# Editing an antibody Fv against a bacterial plasmid stabilization protein

Target, plasmid stabilization protein: MEIFQTADFTKQLRKFPKDSLRLYMVQEKRFRENLRDPRLHMKKLQGLDGVYSFRVTRLYRVLFYFQSSDAVVFFAIGHRKDVYR

Starting Fv, numbered sequentially along each chain: VH: QVQLQQSGPRLVRPSQTLSLTCAISGDSVSSRYVEWSWIRQSPSRGLEWLGRTFYYNEWYNDYAVSVKSRITVNPDTSRNQFTLQLNSVTPEDTALYYCARAGGYSDSDFTPMYSYWGQGTLVTVSS VL: QSALTQPASVSGSPGQSITISCTGTSSDIGDLEYLNWYQQHPDKAPKVLLYEVTERPSGVSSRFSGSKSGNTASLTISGLQAEDQADYHCSSYGENTPPVFGGGTKLTVL

Structure prediction before any mutation:
């Protein structure tokens, strides 16, 4: 799975605490190897057509969409209470 | 096979800088999804994480609060190694120092755990 | 002071089962999702026994098992053997804390 990141996603990621960034790296590798890994807790979002999320930590989520069958775009990362807005 | 080989002095005088090197074989210090840490062990404090360096689009460093004013961990991509510098040492810094790699036990293991350790260097801080 | 508390020592006889506890003392360590266990024999570097509470790396005996309840994780060693005599360390990652180790537990096989 090819992973692309928007400029806004990268900017948000730089603001992360180092421990959260390291846990994101674990989940990014899991996603790259098998996006169906149950530890990702992937969900299709209601109300946002074609948008999905996966878990980084208990509190943080990544939002992404499929650019093709083999490529995704990560466009947001943040606290679960804020990131879906 | 990933291997970590430590080098550096075993005796350091108080107020001097402790410097240790961890040479890496079987992996790259800039490898994706891993981190490179220094961990020390003493009878009174047990295992104590000191700091790390890792690469993700750019280099990051992170240090334990207890030593953050005195510590530097530097990667060296040309020599494929990373170093510890601990300034202004006291006898309380006497310990067995390890370098370690976290990021997975094998290619299929993505969990942050320290699967590879250097051989350890017992550093004594004494006059 | 560690955010993970372990008993200083435990003992058991060959063939018995023993359990070593590791209790989180901070909300940042709360659910212990990324809790690891290390075994350390004298004059050796630590070796991973378990990761993510219950998972065994390849080559680790099924005699070692892990569990958690609330803020306490447990390492259970069944069929205790002489070579199990070692120090055992828990370690965890929190989303707002650096890597942390428990104080360690010395296991004596009698």
């Amino acid at each position: 799975m090819e992973i692309f990141q928007t400029a806004d996603f990268t900017k948000q990621l730089r603001k992360f605490p180092k421990d959260s960034l390291r846990l994101y790296m674990v989940q990014e590798k899991r996603f790259r190897e098998n996006l169906r890994d149950p530890r990702l807790h992937m969900k299709k979002l209601q109300g946002l057509d074609g948008v999905y999320s996966f878990r980084v930590t208990r509190l943080y989520r990544v939002l992404f969409y499929f650019q093709s069958s083999d490529a995704v775009v990560f466009f947001a990362i943040g606290h679960r209470k804020d990131v879906y807005r | 096979q990933v291997q970590l080989q430590q080098s550096g002095p075993r005796l350091v005088r108080p107020s001097q800088t402790l410097s240790l090197t961890c040479a890496i074989s079987g992996d790259s210090v800039s490898s994706r999804y891993v981190e490179w840490s220094w961990i020390r062990q003493s009878p009174s404090r047990g295992l104590e994480w000191l700091g790390r360096t890792f690469y993700y689009n750019e280099w990051y460093n992170d240090y334990a609060v207890s030593v953050k004013s005195r510590i530097t961990v530097n990667p060296d991509t040309s020599r494929n190694q990373f170093t510890l510098q601990l300034n202004s040492v006291t006898p309380e810094d006497t310990a067995l120092y390890y370098c370690a790699r976290a990021g997975g036990y094998s290619d299929s293991d993505f969990t942050p755990m320290y699967s590879y350790w250097g051989q350890g260097t017992l550093v004594t801080v004494s006059s | 002071q560690s955010a993970l508390t372990q008993p200083a020592s435990v003992s058991g006889s060959p063939g018995q089962s023993i359990t070593i506890s590791c209790t989180g003392t901070s909300s940042d360590i709360g659910d212990l999702e990324y809790l690891n266990w290390y075994q350390q024999h004298p004059d050796k570097a630590p070796k991973v026994l378990l990761y993510e509470v219950t998972e065994r790396p390849s080559g680790v005996s099924s005699r070692f098992s892990g569990s958690k309840s609330g803020n306490t994780a447990s390492l259970t060693i069944s069929g205790l053997q002489a070579e199990d005599q070692a120090d055992y360390h828990c370690s965890s990652y929190g989303e707002n804390t650096p890597p942390v180790f428990g104080g360690g537990t010395k296991l004596t096989v009698l």

All structures and binding outcomes here are computed predictions, not assay results.

## Round 1: glycine in place of light-chain Pro98

With this edit, predicted binding goes up, making this the baseline. Proline only grazes target Asp19, whereas glycine makes a backbone hydrogen bond to it, perhaps because it has the amide hydrogen proline lacks. Heavy-chain Ala102 also gains a backbone bond to target Arg22.

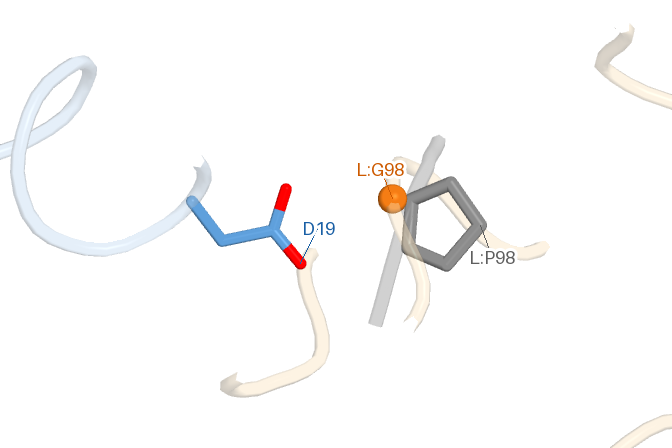
Light-chain Pro98 (gray) and its glycine replacement (orange), with target Asp19 (blue). Only one of the repeated predictions is pictured each time, with dashes for its possible hydrogen bonds; a bond that most other predictions lack is treated as absent in the text.

## Round 2: lysine and glycine in place of heavy-chain Arg52 and Asn57

In this variant, the modelled interaction is greatly weakened. No reliable pose emerges. Arg52 pairs with target Asp19 while Asn57 only brushes target Gln5, so I suspect the salt bridge, though either edit could be responsible.

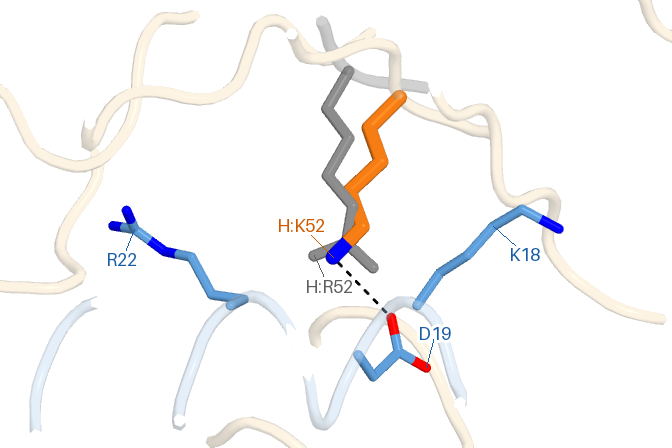
Lysine in place of heavy-chain Arg52, with target Lys18, Asp19 and Arg22.

## Round 3: aspartates in place of light-chain Gly94 and Glu95

This variant is expected to bind far more weakly than the baseline. Position 94 loses its backbone bond to target Asp19, possibly through charge repulsion. Position 95 trades a hydrogen bond to target Tyr60 for a salt bridge to target Arg58. The binder shifts, and heavy-chain Arg52 also loses Asp19.

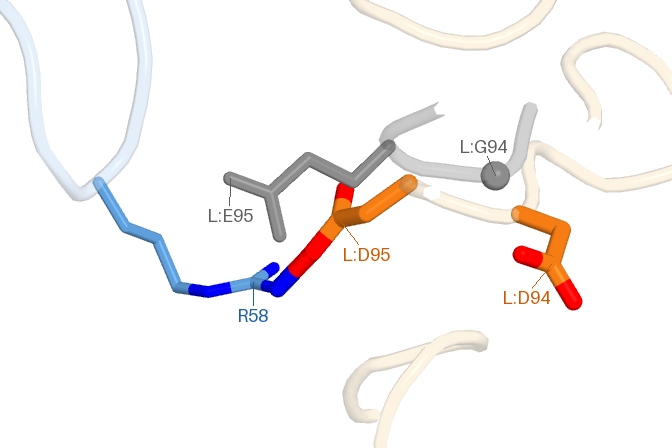
Aspartates at light-chain 94 and 95 with target Arg58, the old binder overlaid on the new pose.

## Round 4: asparagine in place of light-chain Gly98

Swapped into the baseline, asparagine severely impairs predicted binding. The complex cannot be placed confidently. Asparagine has a backbone amide hydrogen too, so glycine's advantage beside target Asp19 probably also involves its size or flexibility.

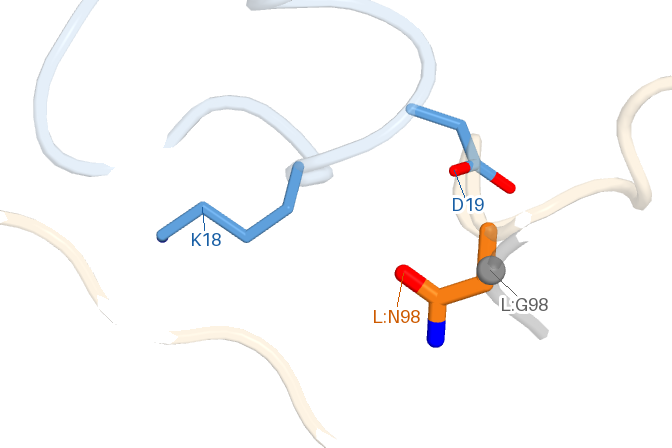
Asparagine at light-chain 98, overlaid on the earlier pose, with target Lys18 and Asp19.

## Round 5: aspartate in place of light-chain Tyr34

The computed effect is reduced target engagement. Tyrosine rests against target Leu23, while aspartate finds no lasting partner. A short, charged side chain presumably suits that hydrophobic surface poorly.

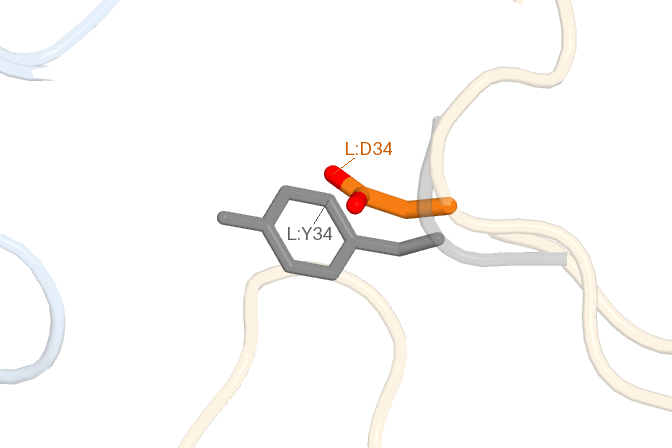
Aspartate in place of light-chain Tyr34, the old binder overlaid on the new pose.

## Round 6: glutamate in place of light-chain Tyr34

The predicted verdict is a badly impaired binder. There is no trustworthy pose to inspect, but the longer acid apparently cannot replace the ring against target Leu23 either.

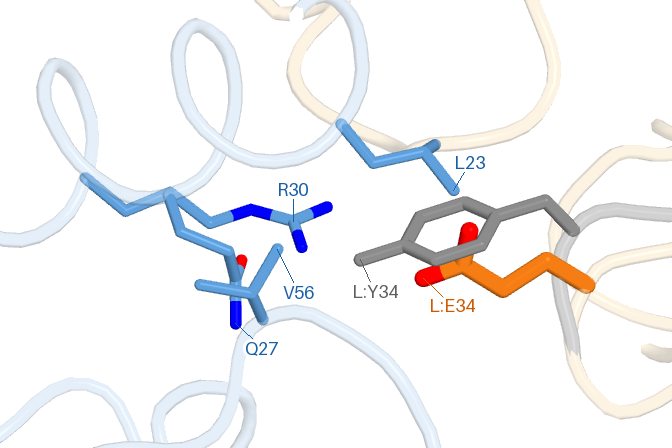
Glutamate at light-chain 34, overlaid on the earlier pose, with target Leu23, Gln27 and Arg30.

## Round 7: phenylalanine and histidine in place of heavy-chain Tyr33 and Thr111

If both edits are applied, predicted binding goes down. Phenylalanine still lies against target Met25, Glu28 and Lys29, but loses hydrogen bonds to target Glu28 and Arg32 and a backbone bond to target Arg22. Histidine adds a hydrogen bond to target Arg30. The missing hydroxyl is a plausible cause, though not isolated here.

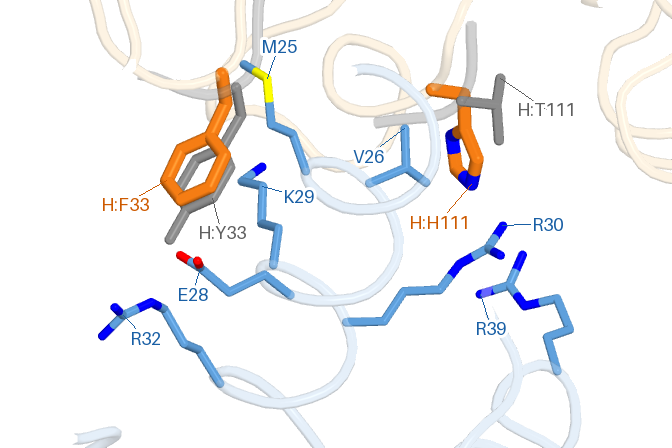
Phenylalanine at heavy-chain 33 and histidine at 111, with target Met25, Glu28, Lys29, Arg30 and Arg32.

## Round 8: aspartate in place of heavy-chain Glu35

In this variant, the modelled interaction is strengthened, and it becomes the baseline. Both acids form a salt bridge with target Arg22, so the shorter one may help by letting its surroundings resettle. Heavy-chain Arg32 now pairs with target Glu28 and light-chain Tyr34 hydrogen-bonds to target Arg30, although heavy-chain Arg52 loses its bridge to target Asp19.

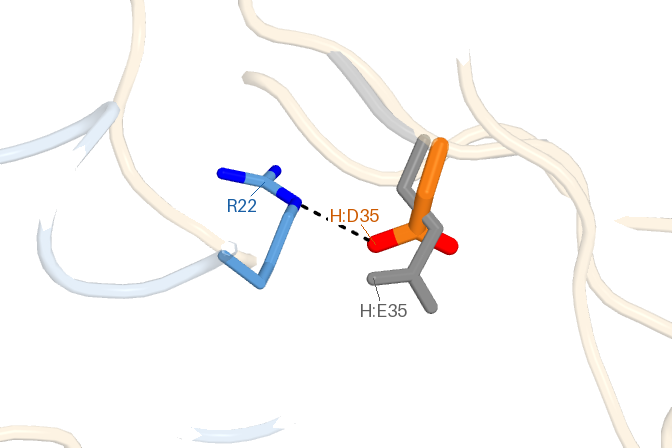
Aspartate in place of heavy-chain Glu35, with target Arg22.

## Round 9: phenylalanine in place of heavy-chain Tyr33, threonine in place of light-chain Tyr34

This pair is expected to bind much more weakly than the baseline. Phenylalanine keeps target Met25 and Lys29 but loses Glu28. Threonine gives up tyrosine's contacts with target Leu23, Val26 and Arg30. Both losses may contribute.

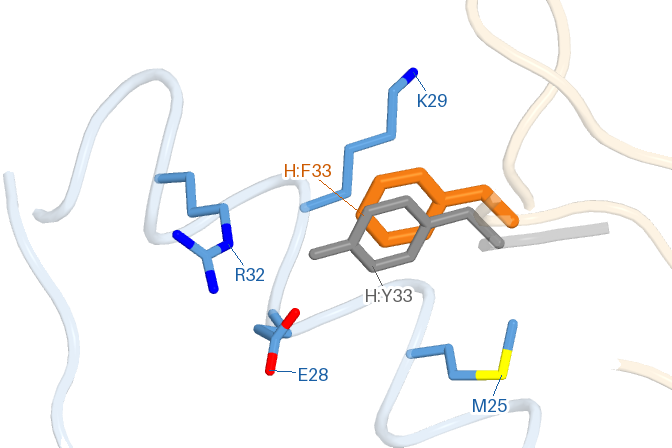
Phenylalanine in place of heavy-chain Tyr33, with target Met25, Glu28, Lys29 and Arg32.

## Round 10: glutamate and valine in place of heavy-chain Asn61 and Pro112

Swapped into the baseline, these edits boost predicted binding, and both are kept. Position 61 goes from grazing target Lys18 to making a backbone hydrogen bond with it. Position 112 moves its packing from target Val26 to Arg22. Either could supply the gain, which comes despite light-chain Tyr34 losing its bond to target Arg30.

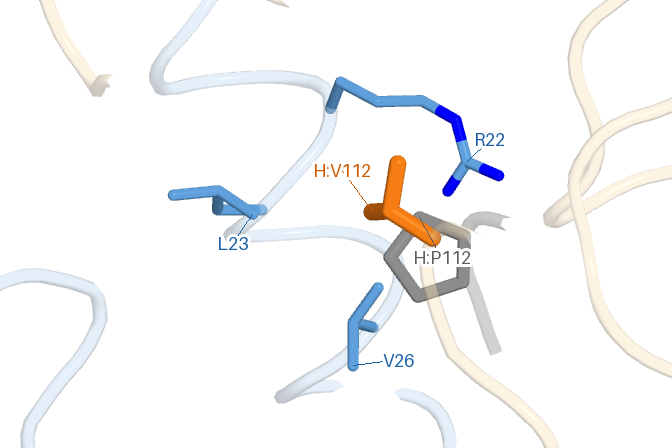
Valine in place of heavy-chain Pro112, with target Arg22, Leu23 and Val26.

## Round 11: glutamine in place of light-chain Glu52

Computed target engagement falls below the baseline. Glutamate forms salt bridges with target Arg30 and Arg39, while glutamine manages only a hydrogen bond to Arg39. Their shapes are similar, so charge probably makes the difference.

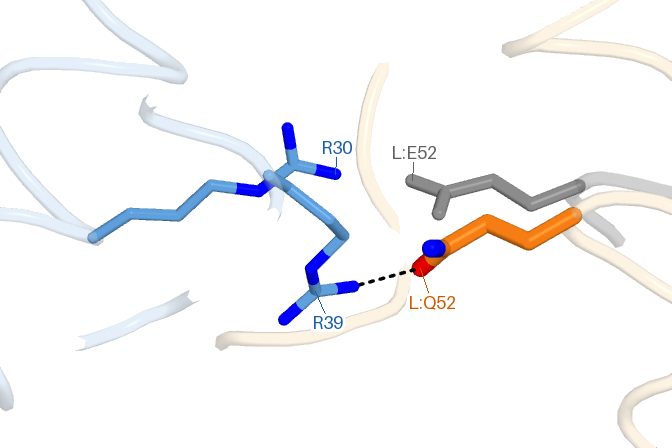
Glutamine in place of light-chain Glu52, with target Arg30 and Arg39.

## Round 12: glycine in place of heavy-chain Ser106

The predicted verdict is a roughly equivalent binder, and serine stays. Neither residue holds a steady contact with the target, which probably explains the indifference.

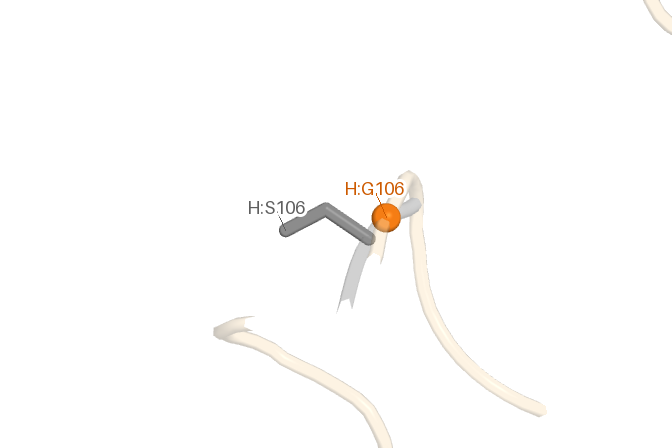
Glycine in place of heavy-chain Ser106.

## Round 13: histidine in place of heavy-chain Asn57, glutamine in place of light-chain Glu33

With both edits applied, predicted binding drops. Histidine, like asparagine, only skims target Gln5. Glutamine forfeits the salt bridge to target Arg55, the likelier cause, though the edits are not separated.

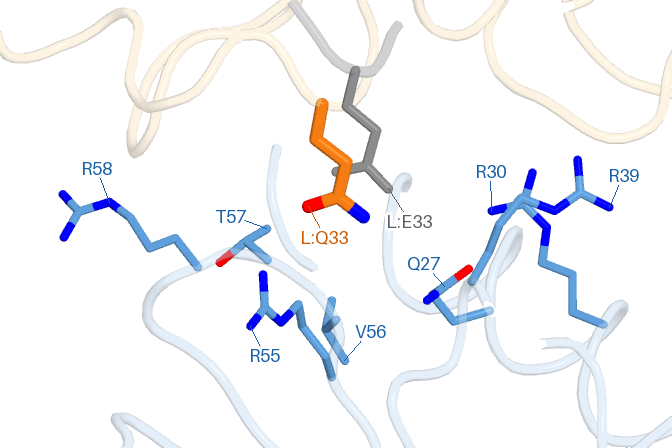
Glutamine in place of light-chain Glu33, with target Gln27, Arg30, Arg39 and Arg55.

## Round 14: valine in place of heavy-chain Tyr33

In this variant, the modelled interaction is sharply weakened. Valine contacts target Arg22 and Met25, but seems too short to reach Glu28, Lys29 and Arg32 farther along the helix. A new hydrogen bond from heavy-chain Tyr105 to target Glu28 apparently cannot compensate.

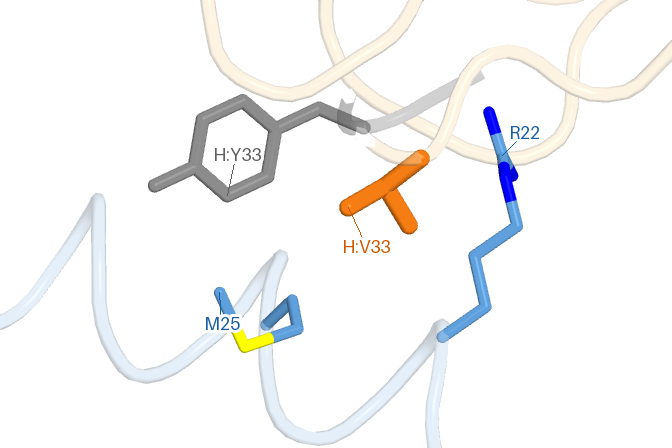
Valine at heavy-chain 33 with target Arg22 and Met25, the old binder overlaid on the new pose.

## Round 15: isoleucine in place of heavy-chain Val34

This variant is expected to bind more weakly than the baseline. Both residues merely brush target Arg22 and Met25, so local contacts do not explain it. Elsewhere, heavy-chain Glu58 loses its packing against target Arg14, and light-chain Glu95 its bond to the backbone of target Arg58.

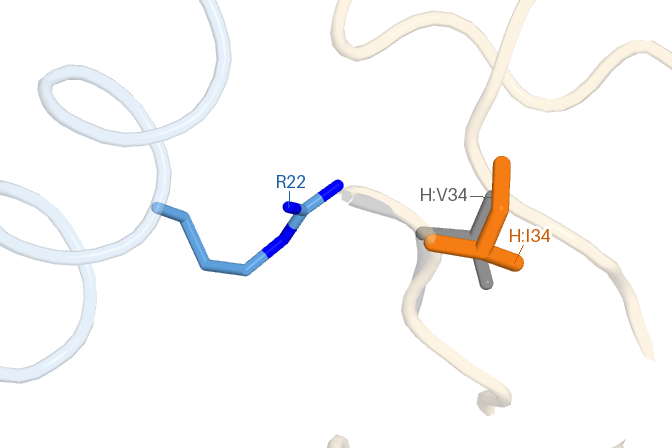
Isoleucine in place of heavy-chain Val34, with target Arg22.

## What this target wants

The best design, from round 10, carries light-chain Gly98 and heavy-chain Asp35, Glu61 and Val112. It is predicted to bind far better than the start, with a confidently modelled interface.

Final sequence: VH: QVQLQQSGPRLVRPSQTLSLTCAISGDSVSSRYVDWSWIRQSPSRGLEWLGRTFYYNEWYEDYAVSVKSRITVNPDTSRNQFTLQLNSVTPEDTALYYCARAGGYSDSDFTVMYSYWGQGTLVTVSS VL: QSALTQPASVSGSPGQSITISCTGTSSDIGDLEYLNWYQQHPDKAPKVLLYEVTERPSGVSSRFSGSKSGNTASLTISGLQAEDQADYHCSSYGENTGPVFGGGTKLTVL

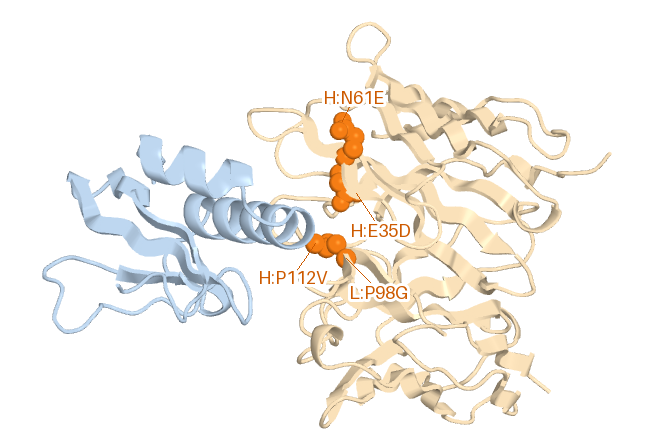
The final complex, with the target pale blue, the binder pale orange and changed side chains as orange spheres.

The predictions favor surrounding target Arg22 with a short acid at heavy-chain 35 and packing from heavy-chain Arg52 and Val112, the last favored jointly with heavy-chain Glu61. They favor tyrosine at heavy-chain 33, spanning target Met25 to Arg32, tyrosine at light-chain 34 against target Leu23, and glycine at light-chain 98 beside target Asp19. Glutamates at light-chain 33 and 52 complement target Arg55, Arg30 and Arg39. Heavy-chain Phe54, Tyr56 and Tyr60 add aromatic packing but are never varied. The predictions argue against replacing the tyrosines at 33 and 34, neutralizing those glutamates, or adding bulk or negative charge to the light-chain loop beside target Asp19.